Q: The target is a bacterial DUF985 domain-containing protein, and the binder is a 63-residue minibinder.

Target sequence: MDAARLIEHLQLEPHIEGGFFRRSYTSSATSQAEISSLPGTAASRPAMSSIYYLLSNHSPTGFLHRNRSEIMHYWQGGGAIRYTLLLQDGSLRCAVLGPDLLAGQQLQLLAPANCWKASELIASHYDYGLISEAVCPGFDYQDHQLATPIDIQSQFSQHWPTLAHLVKALPHNENRP

Starting design: SKEILDREAKIIENALHAAYQALDRLAHLMGGEAKRRLERLRDAVMDLHQEFQSAAWRIRKRL

Computed backbone of the complex, before any changes:
Amino acid sequence: MDAARLIEHLQLEPHIEGGFFRRSYTSSATSQAEISSLPGTAASRPAMSSIYYLLSNHSPTGFLHRNRSEIMHYWQGGGAIRYTLLLQDGSLRCAVLGPDLLAGQQLQLLAPANCWKASELIASHYDYGLISEAVCPGFDYQDHQLATPIDIQSQFSQHWPTLAHLVKALPHNENRP
Amino acid sequence: SKEILDREAKIIENALHAAYQALDRLAHLMGGEAKRRLERLRDAVMDLHQEFQSAAWRIRKRL
């Protein structure tokens, strides 16, 4: 099993933050959540949703992004994936999702609400890393934000030299300085 | 052809990503309702970008 076969069999599509995904489930049940976007107004959301998410050697980075929902990540196969979480208290947390528990890898990782998160495929003989994500409350595009340099520099400036490569850049233009 | 689609798609995605970043920078300079309006526009550009990527992906598969 390789990246191309998984993308085909799971019907994955490119994600704006990098990698490939498909939403596999959205609850018909709803919850009323005050996800700090509109004080005093409850927002209706699905109770939960889930996706497949795949990084490949061709698209090995899930660039820094933030969600108002909590997200539980489940390692599903292939290569290990390094996660970097930028927490609301200003700290960084790193974890590796993968099957080698004796090496300190984890099978699951909780990303708290409103933290910045990035993922990187660790080089191996696999050309992919496969994750499932559970999003609670369920995904709404208004809850998602892709990081820009100013988003990260404004809160995590002391870490910027090590985080810059995890912010999605404009594609390089050969004719521009 | 796939090459023409890939070339034009890259141009479109670059433009949408640049607009996203510019709106976010403007939002950081503002407060109150102006900031919220710019953030909504920024988020709408991101949604358009994702929708375009999905459309381009599906078109490419038919070529």

How does this design sit on the target?

A: It uses two helices. The first lies along the target's Leu146 to Asp151 and the loop from Lys168 to Pro171. The second covers the target's Glu13 to Ile16 and reaches Tyr141 to Leu146. All structures and changes in binding here are computed, with none measured.

Q: The start is our incumbent. What about swapping the binder's arginine 42 to lysine and arginine 58 to histidine?

A: Arg42 rests against the target's Gln145, and Arg58 forms a salt bridge with its Glu13. The variant ranks worse. Both replacements only graze those partners, and binder His28 loses its hydrogen bond to target Asp151. Shorter reach may be responsible, though neither swap is isolated.

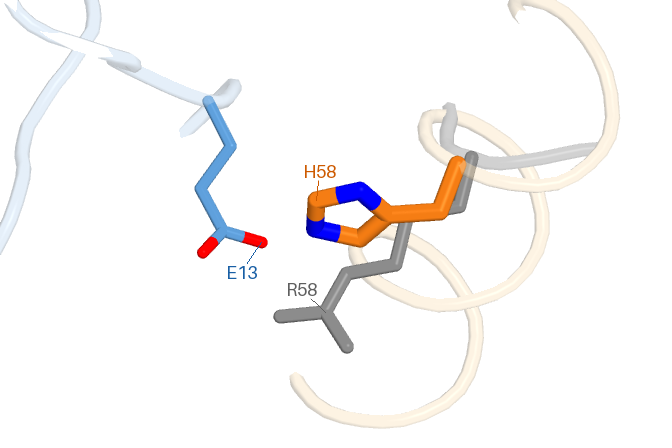
Arginine 58 to histidine beside target Glu13, with the old side chain gray, the new one orange and the target blue. Throughout, dashed lines are the polar contacts of just the one model drawn; the description keeps to bonds found in a majority of the models.

Q: And tyrosine 20 to alanine with arginine 58 to proline?

A: Tyr20 lies against the target's Leu146 and Thr148 and hydrogen-bonds to the Leu146 backbone, while Arg58 pairs with its Glu13. Predicted binding is greatly reduced, and no reliable bound arrangement emerges. Removing the ring and putting proline in a helix could both contribute.

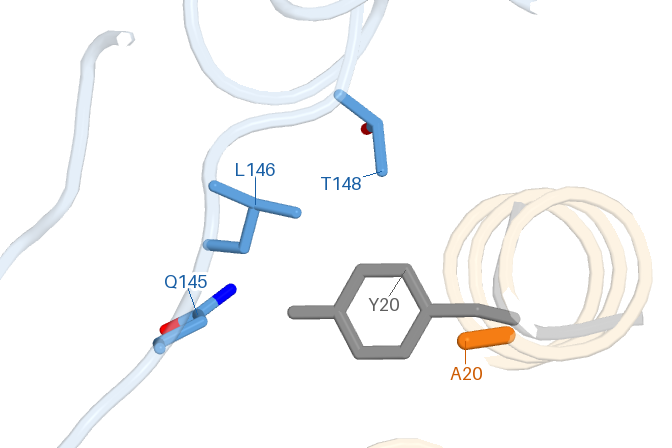
Tyrosine 20 to alanine, overlaid on the incumbent's pose near target Gln145, Leu146 and Thr148.

Q: How does arginine 42 to glutamine fare with aspartate 47 to methionine?

A: The original residues touch the target's Gln145 and Tyr141, respectively. The pair is predicted to be neutral, so the start stays. Gln42 has no lasting partner, while Met47 still meets Tyr141. Either both swaps matter little or their effects cancel.

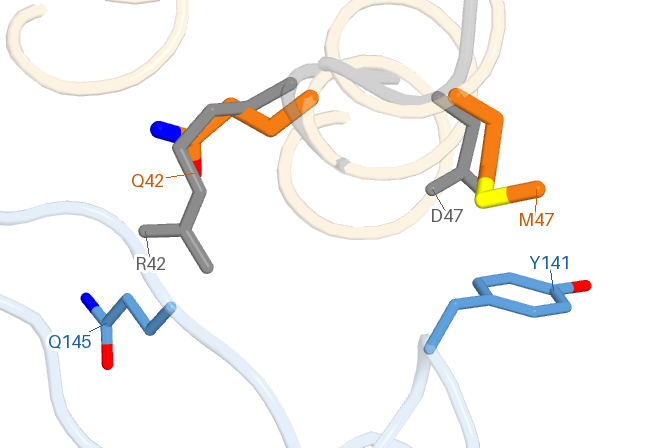
Arginine 42 to glutamine and aspartate 47 to methionine, with target Tyr141 and Gln145.

Q: What about methionine 46 to glutamine?

A: Met46 nestles among the target's Ile16, His144, Gln145 and Leu146. Predicted affinity increases, and this variant becomes the incumbent. Gln46 still touches Ile16 and adds hydrogen bonds to the His144 side chain and the backbones of His144 and Leu146. An amide of similar length probably satisfies polar groups that methionine merely covers.

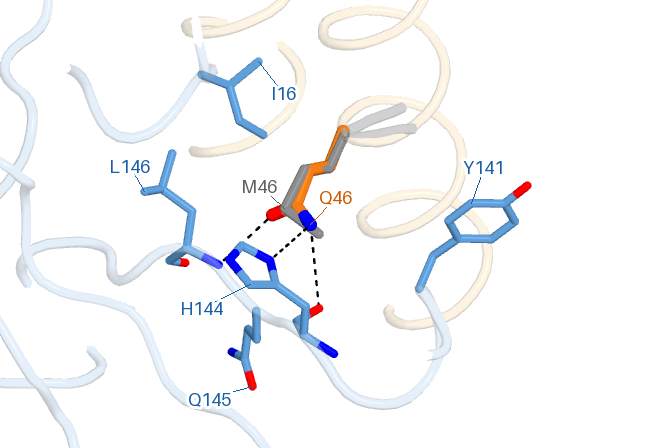
Methionine 46 to glutamine among target Ile16, His144, Gln145 and Leu146.

Q: Suppose we swap glutamine 46 to histidine and aspartate 47 to arginine?

A: Gln46 makes those hydrogen bonds, and Asp47 touches the target's Tyr141. This variant ranks far worse. His46 keeps the Ile16 contact and a bond to His144 but loses the bonds to the target's backbone. Arg47 still meets Tyr141, while binder Arg42 leaves target Gln145. The rigid ring may fit poorly, although the charge reversal could also hurt.

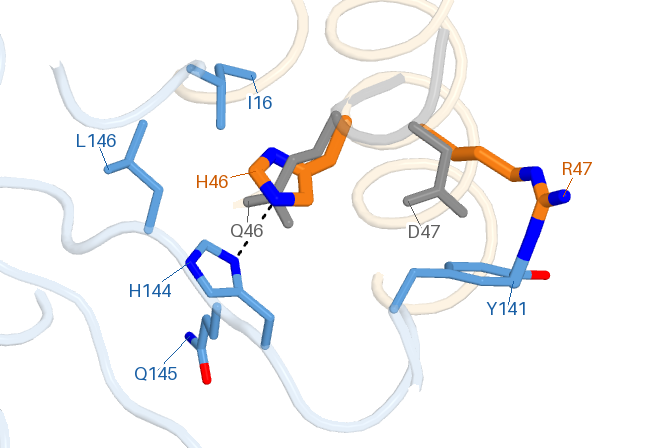
Glutamine 46 to histidine and aspartate 47 to arginine near target Ile16, Tyr141, His144 and Leu146.

Q: What happens with aspartate 24 to glutamate plus arginine 42 to leucine?

A: Asp24 hydrogen-bonds to the target's Thr148, close to the similarly charged Asp151, and Arg42 touches its Gln145. Predicted affinity is much lower. The binder cannot be placed with confidence, so contacts offer no explanation, and either swap could be responsible.

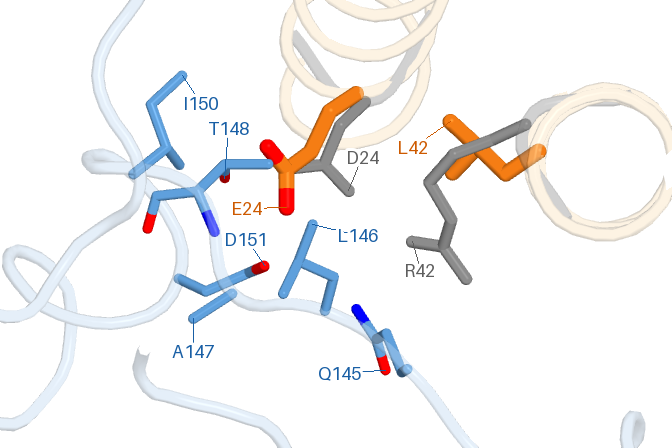
Aspartate 24 to glutamate and arginine 42 to leucine, overlaid on the incumbent's pose near target Gln145, Thr148 and Asp151.

Q: And histidine 17 to glutamate with tryptophan 57 to phenylalanine?

A: His17 touches the target's Lys168 and Leu170 and bonds to the Lys168 backbone. Trp57 spans its Ile7, Glu13, Pro14 and Phe20. The pair is predicted to be strongly deleterious. Glu17 gains a salt bridge to Lys168 but gives up the backbone bond and Leu170, while Phe57 misses Ile7 and Phe20. The combined losses appear to outweigh the new charge pair.

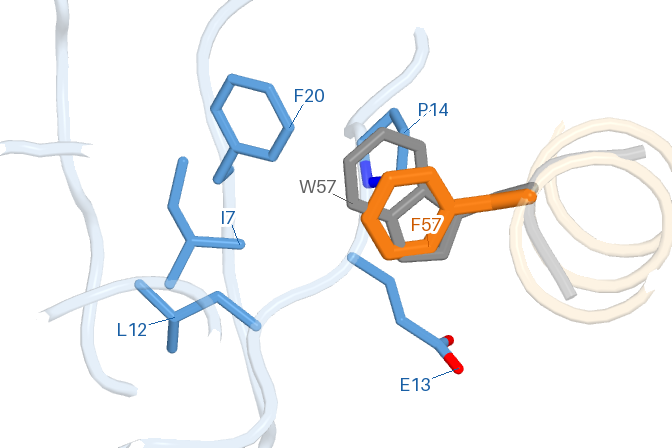
Tryptophan 57 to phenylalanine with target Ile7, Glu13, Pro14 and Phe20.

Q: What does alanine 18 to arginine do?

A: Ala18 only brushes the target's Leu170. Predicted binding is essentially unchanged, and the swap is not kept. Arg18 reaches the target's Pro171, but that contact seems to add little.

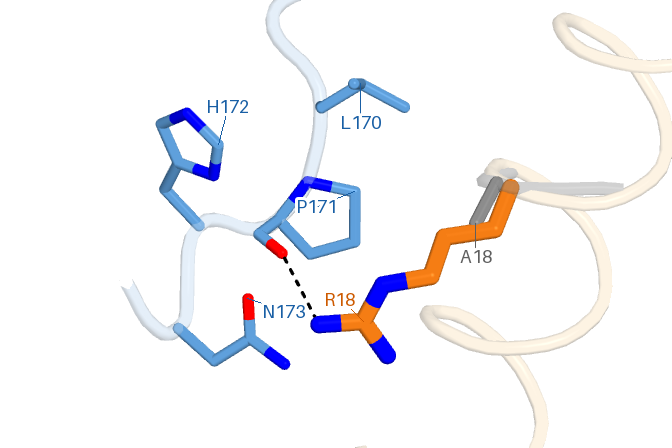
Alanine 18 to arginine beside target Leu170 and Pro171.

Q: How about arginine 25 to valine?

A: Arg25 leans on the target's Ile150. The variant ranks better and becomes the incumbent, carrying Gln46 along. Val25 hardly reaches Ile150, and binder Gln21 loses a hydrogen bond to the target's Lys168 backbone, so the contacts do not explain the gain.

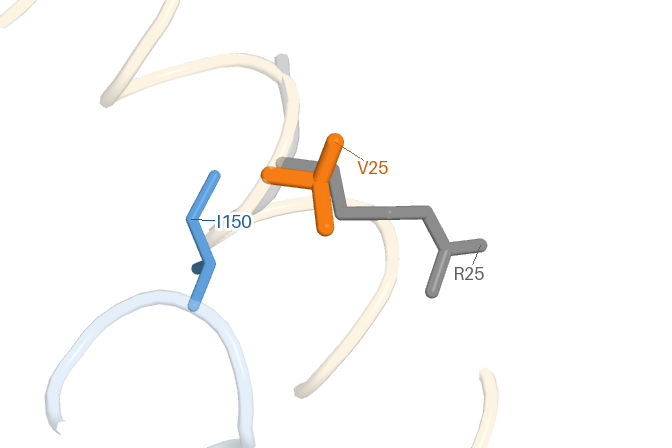
Arginine 25 to valine next to target Ile150.

Q: What if alanine 18 to arginine comes with glutamine 53 to methionine?

A: Ala18 grazes the target's Leu170, while Gln53 touches its Pro14 and bonds to its Ile16 backbone. Predicted affinity is higher, and both swaps join the incumbent. Arg18 lies against the target's Leu170 and Pro171, bonding to the Pro171 backbone. Met53 runs along target Pro14, His15 and Ile16, while binder Gln46 and Gln50 stop pressing against Ile16. Since Arg18 alone is neutral in the earlier design, methionine's flexible, nonpolar chain is the likelier contributor, though it is not tested alone.

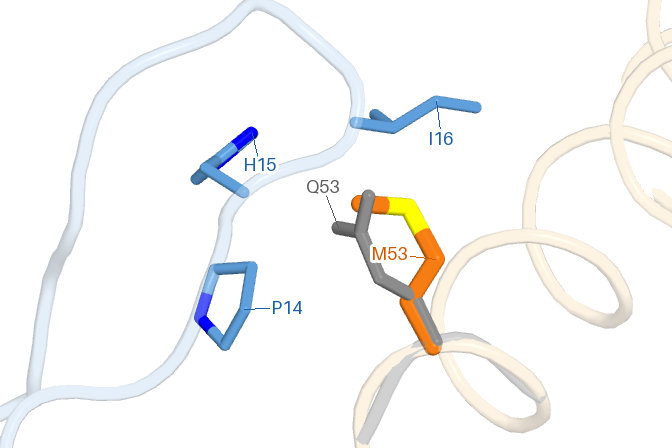
Glutamine 53 to methionine along target Pro14, His15 and Ile16.

Q: And arginine 42 to serine?

A: Arg42 still rests on the target's Gln145. Predicted affinity decreases. Ser42 finds no stable partner, and binder His17, Tyr20 and His28 each lose a hydrogen bond, despite some new packing by His17 and Gln46. The neutral glutamine variant also lacks the Gln145 contact, so these wider shifts may matter more.

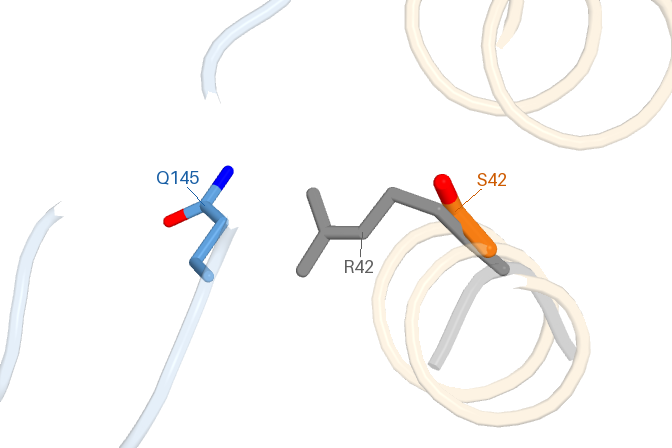
Arginine 42 to serine beside target Gln145.

Q: What about arginine 36 to tyrosine?

A: Arg36 has no persistent contact with the target. The variant ranks about the same and is not kept. Tyr36 meets the target's Leu38, outside the main site, apparently to little effect.

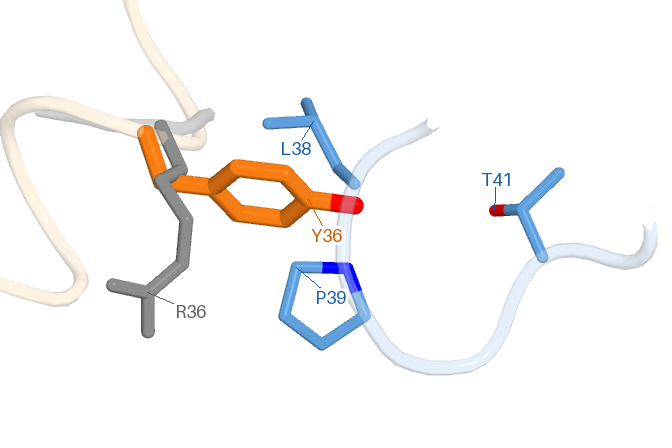
Arginine 36 to tyrosine near target Leu38, Pro39 and Thr41.

Q: How does histidine 17 to valine fare?

A: In this incumbent, His17 bonds to the backbones of the target's Lys168 and Ala169 and touches Lys168 and Leu170. Predicted binding is reduced. Val17 sits against target Leu170 and Pro171, and binder Gln46 and Gln50 regain their packing with Ile16. Valine's side chain cannot form hydrogen bonds, which probably accounts for the drop.

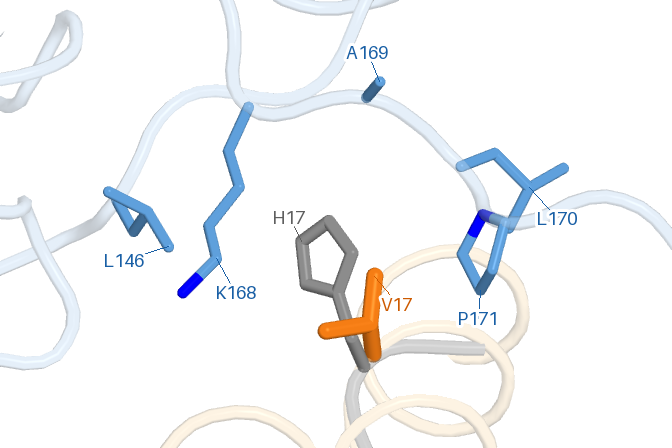
Histidine 17 to valine with target Lys168, Ala169, Leu170 and Pro171.

Q: And histidine 49 to phenylalanine?

A: His49 lies against the target's Ile16. The swap is predicted to be neutral, leaving the incumbent in place. Phe49 keeps that contact, suggesting either ring serves. Elsewhere, binder Gln46 gains packing with target His144, and binder His17 loses its bond to the Lys168 backbone.

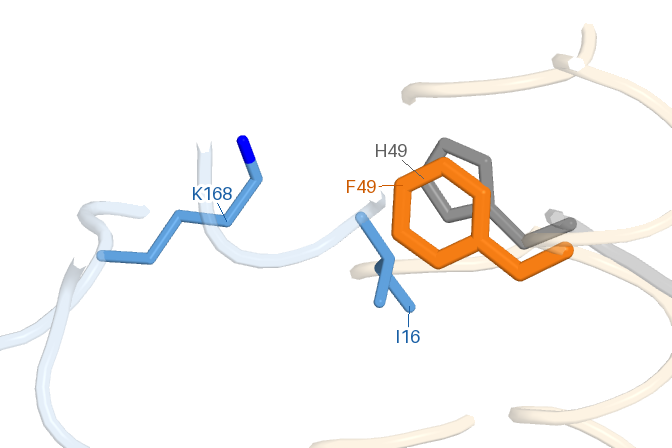
Histidine 49 to phenylalanine near target Ile16 and Lys168.

Q: What follows from asparagine 14 to leucine?

A: Asn14 touches the target's Pro171. Predicted affinity is lower. Leu14 touches it too, but binder Gln21 loses contact with target Leu170. A small shift along the loop is possible, though the local contact gives no clear reason.

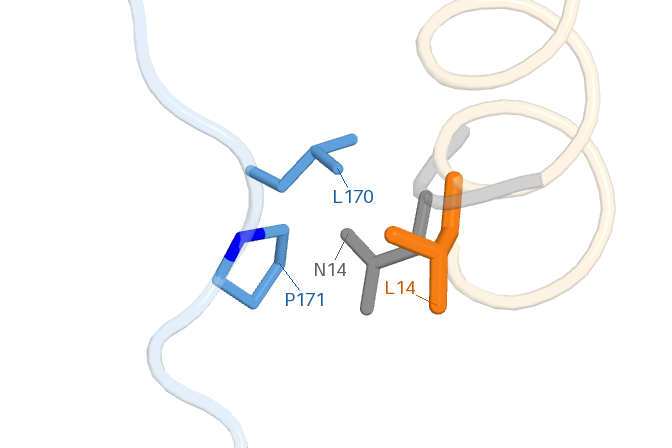
Asparagine 14 to leucine beside target Leu170 and Pro171.

Q: Suppose we swap arginine 18 to valine?

A: Arg18 contacts the target's Leu170 and Pro171 and bonds to the latter's backbone. Predicted binding is about the same, and arginine stays. Val18 touches both residues without the hydrogen bond, so that bond seems dispensable.

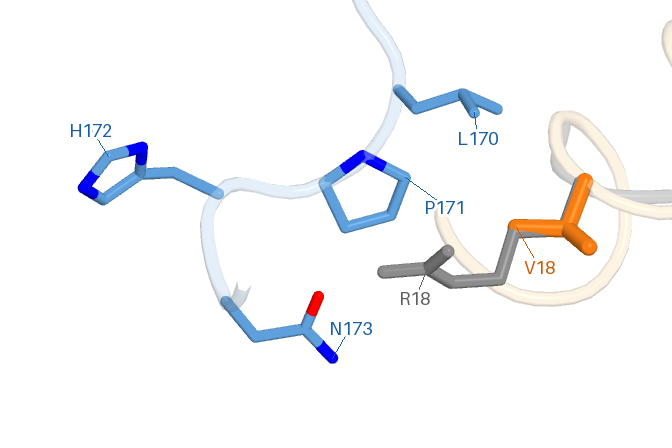
Arginine 18 to valine with target Leu170 and Pro171.

Q: What about serine 54 to arginine?

A: Ser54 hydrogen-bonds to the target's Glu13. The variant ranks roughly level with the incumbent and is not kept. Arg54 lies against Glu13 and forms a salt bridge. Binder Arg58 already pairs with that glutamate, so another positive charge may offer little.

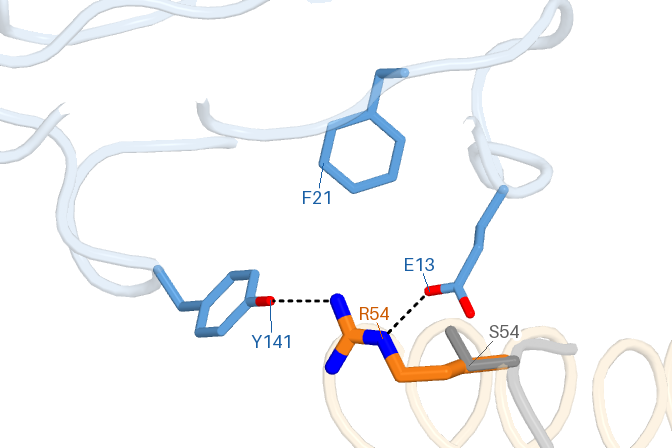
Serine 54 to arginine near target Glu13, Phe21 and Tyr141.

Q: And aspartate 24 to histidine?

A: Asp24 bonds to the target's Thr148, near its negative Asp151. The swap is predicted to be deleterious. His24 bonds to target Gln145 and Asp151 but only touches Thr148. Binder His28 loses its own bond to Asp151, and binder Tyr20 and Arg42 part from Thr148 and Gln145, respectively. Disturbing this network seems to cost more than relieving the repulsion gains.

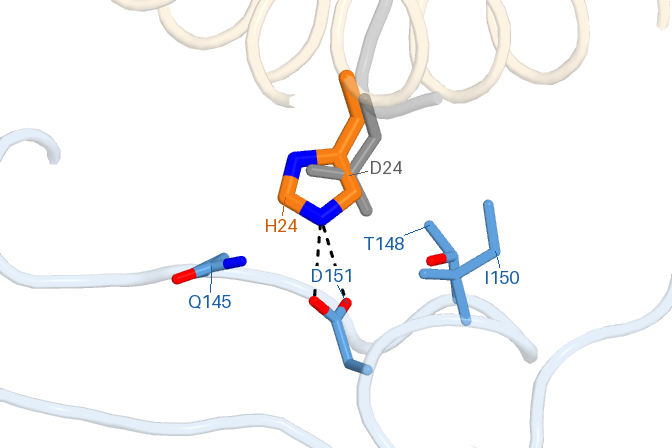
Aspartate 24 to histidine among target Gln145, Thr148 and Asp151.

Q: How about aspartate 47 to phenylalanine with tryptophan 57 to valine?

A: Asp47 touches the target's Tyr141, and Trp57 covers its Ile7, Glu13, Pro14 and Phe20. Predicted affinity decreases sharply, with no trustworthy pose to inspect. Losing the broad tryptophan ring is a plausible cause, as in the variant with Phe57, but both variants carry a second swap.

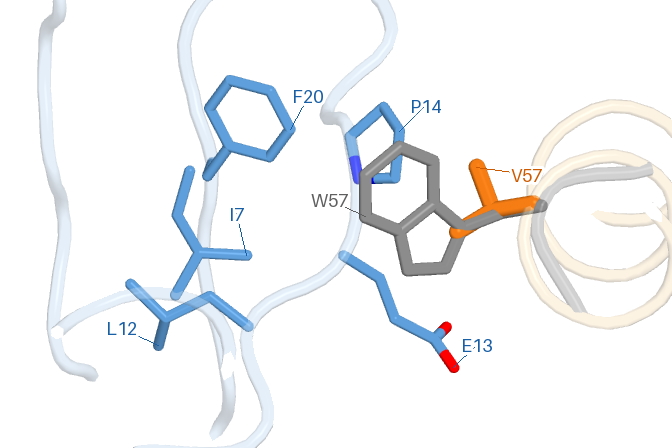
Tryptophan 57 to valine, overlaid on the incumbent's pose near target Ile7, Glu13, Pro14 and Phe20.

Q: Which design ranks best overall?

A: The one combining methionine 46 to glutamine, arginine 25 to valine, alanine 18 to arginine and glutamine 53 to methionine. It ranks far better than the start, and its interface is predicted with confidence.

Final design: SKEILDREAKIIENALHRAYQALDVLAHLMGGEAKRRLERLRDAVQDLHQEFMSAAWRIRKRL

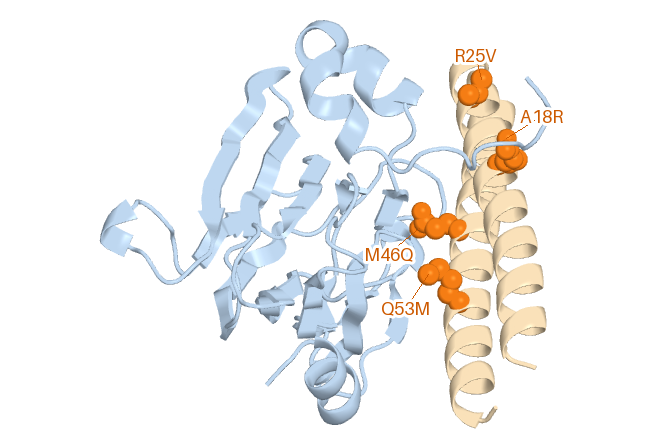
The whole final complex, with the target pale blue, the binder pale orange and side chains that differ from the start as orange spheres.

Q: What does this target want from a binder?

A: The predictions favor side chains that hydrogen-bond to its backbone, especially glutamine at binder position 46 and histidine at 17. They also favor aspartate at 24 against target Thr148, despite the nearby negative charge, and, for less clear reasons, valine at 25 and asparagine at 14. Paired swaps suggest keeping broad packing from tyrosine at 20, methionine at 53 and tryptophan at 57. Binder His28, Gln50 and Arg58 supply further polar contacts, though none is tested alone.

Binder positions 18, 36, 49 and 54 tolerate the replacements tried, so an added contact need not raise predicted affinity. The predictions argue against serine at 42 and bulkier residues at 24 and, more tentatively, against shrinking the aromatic side chains at 20 and 57 or putting proline in the second helix.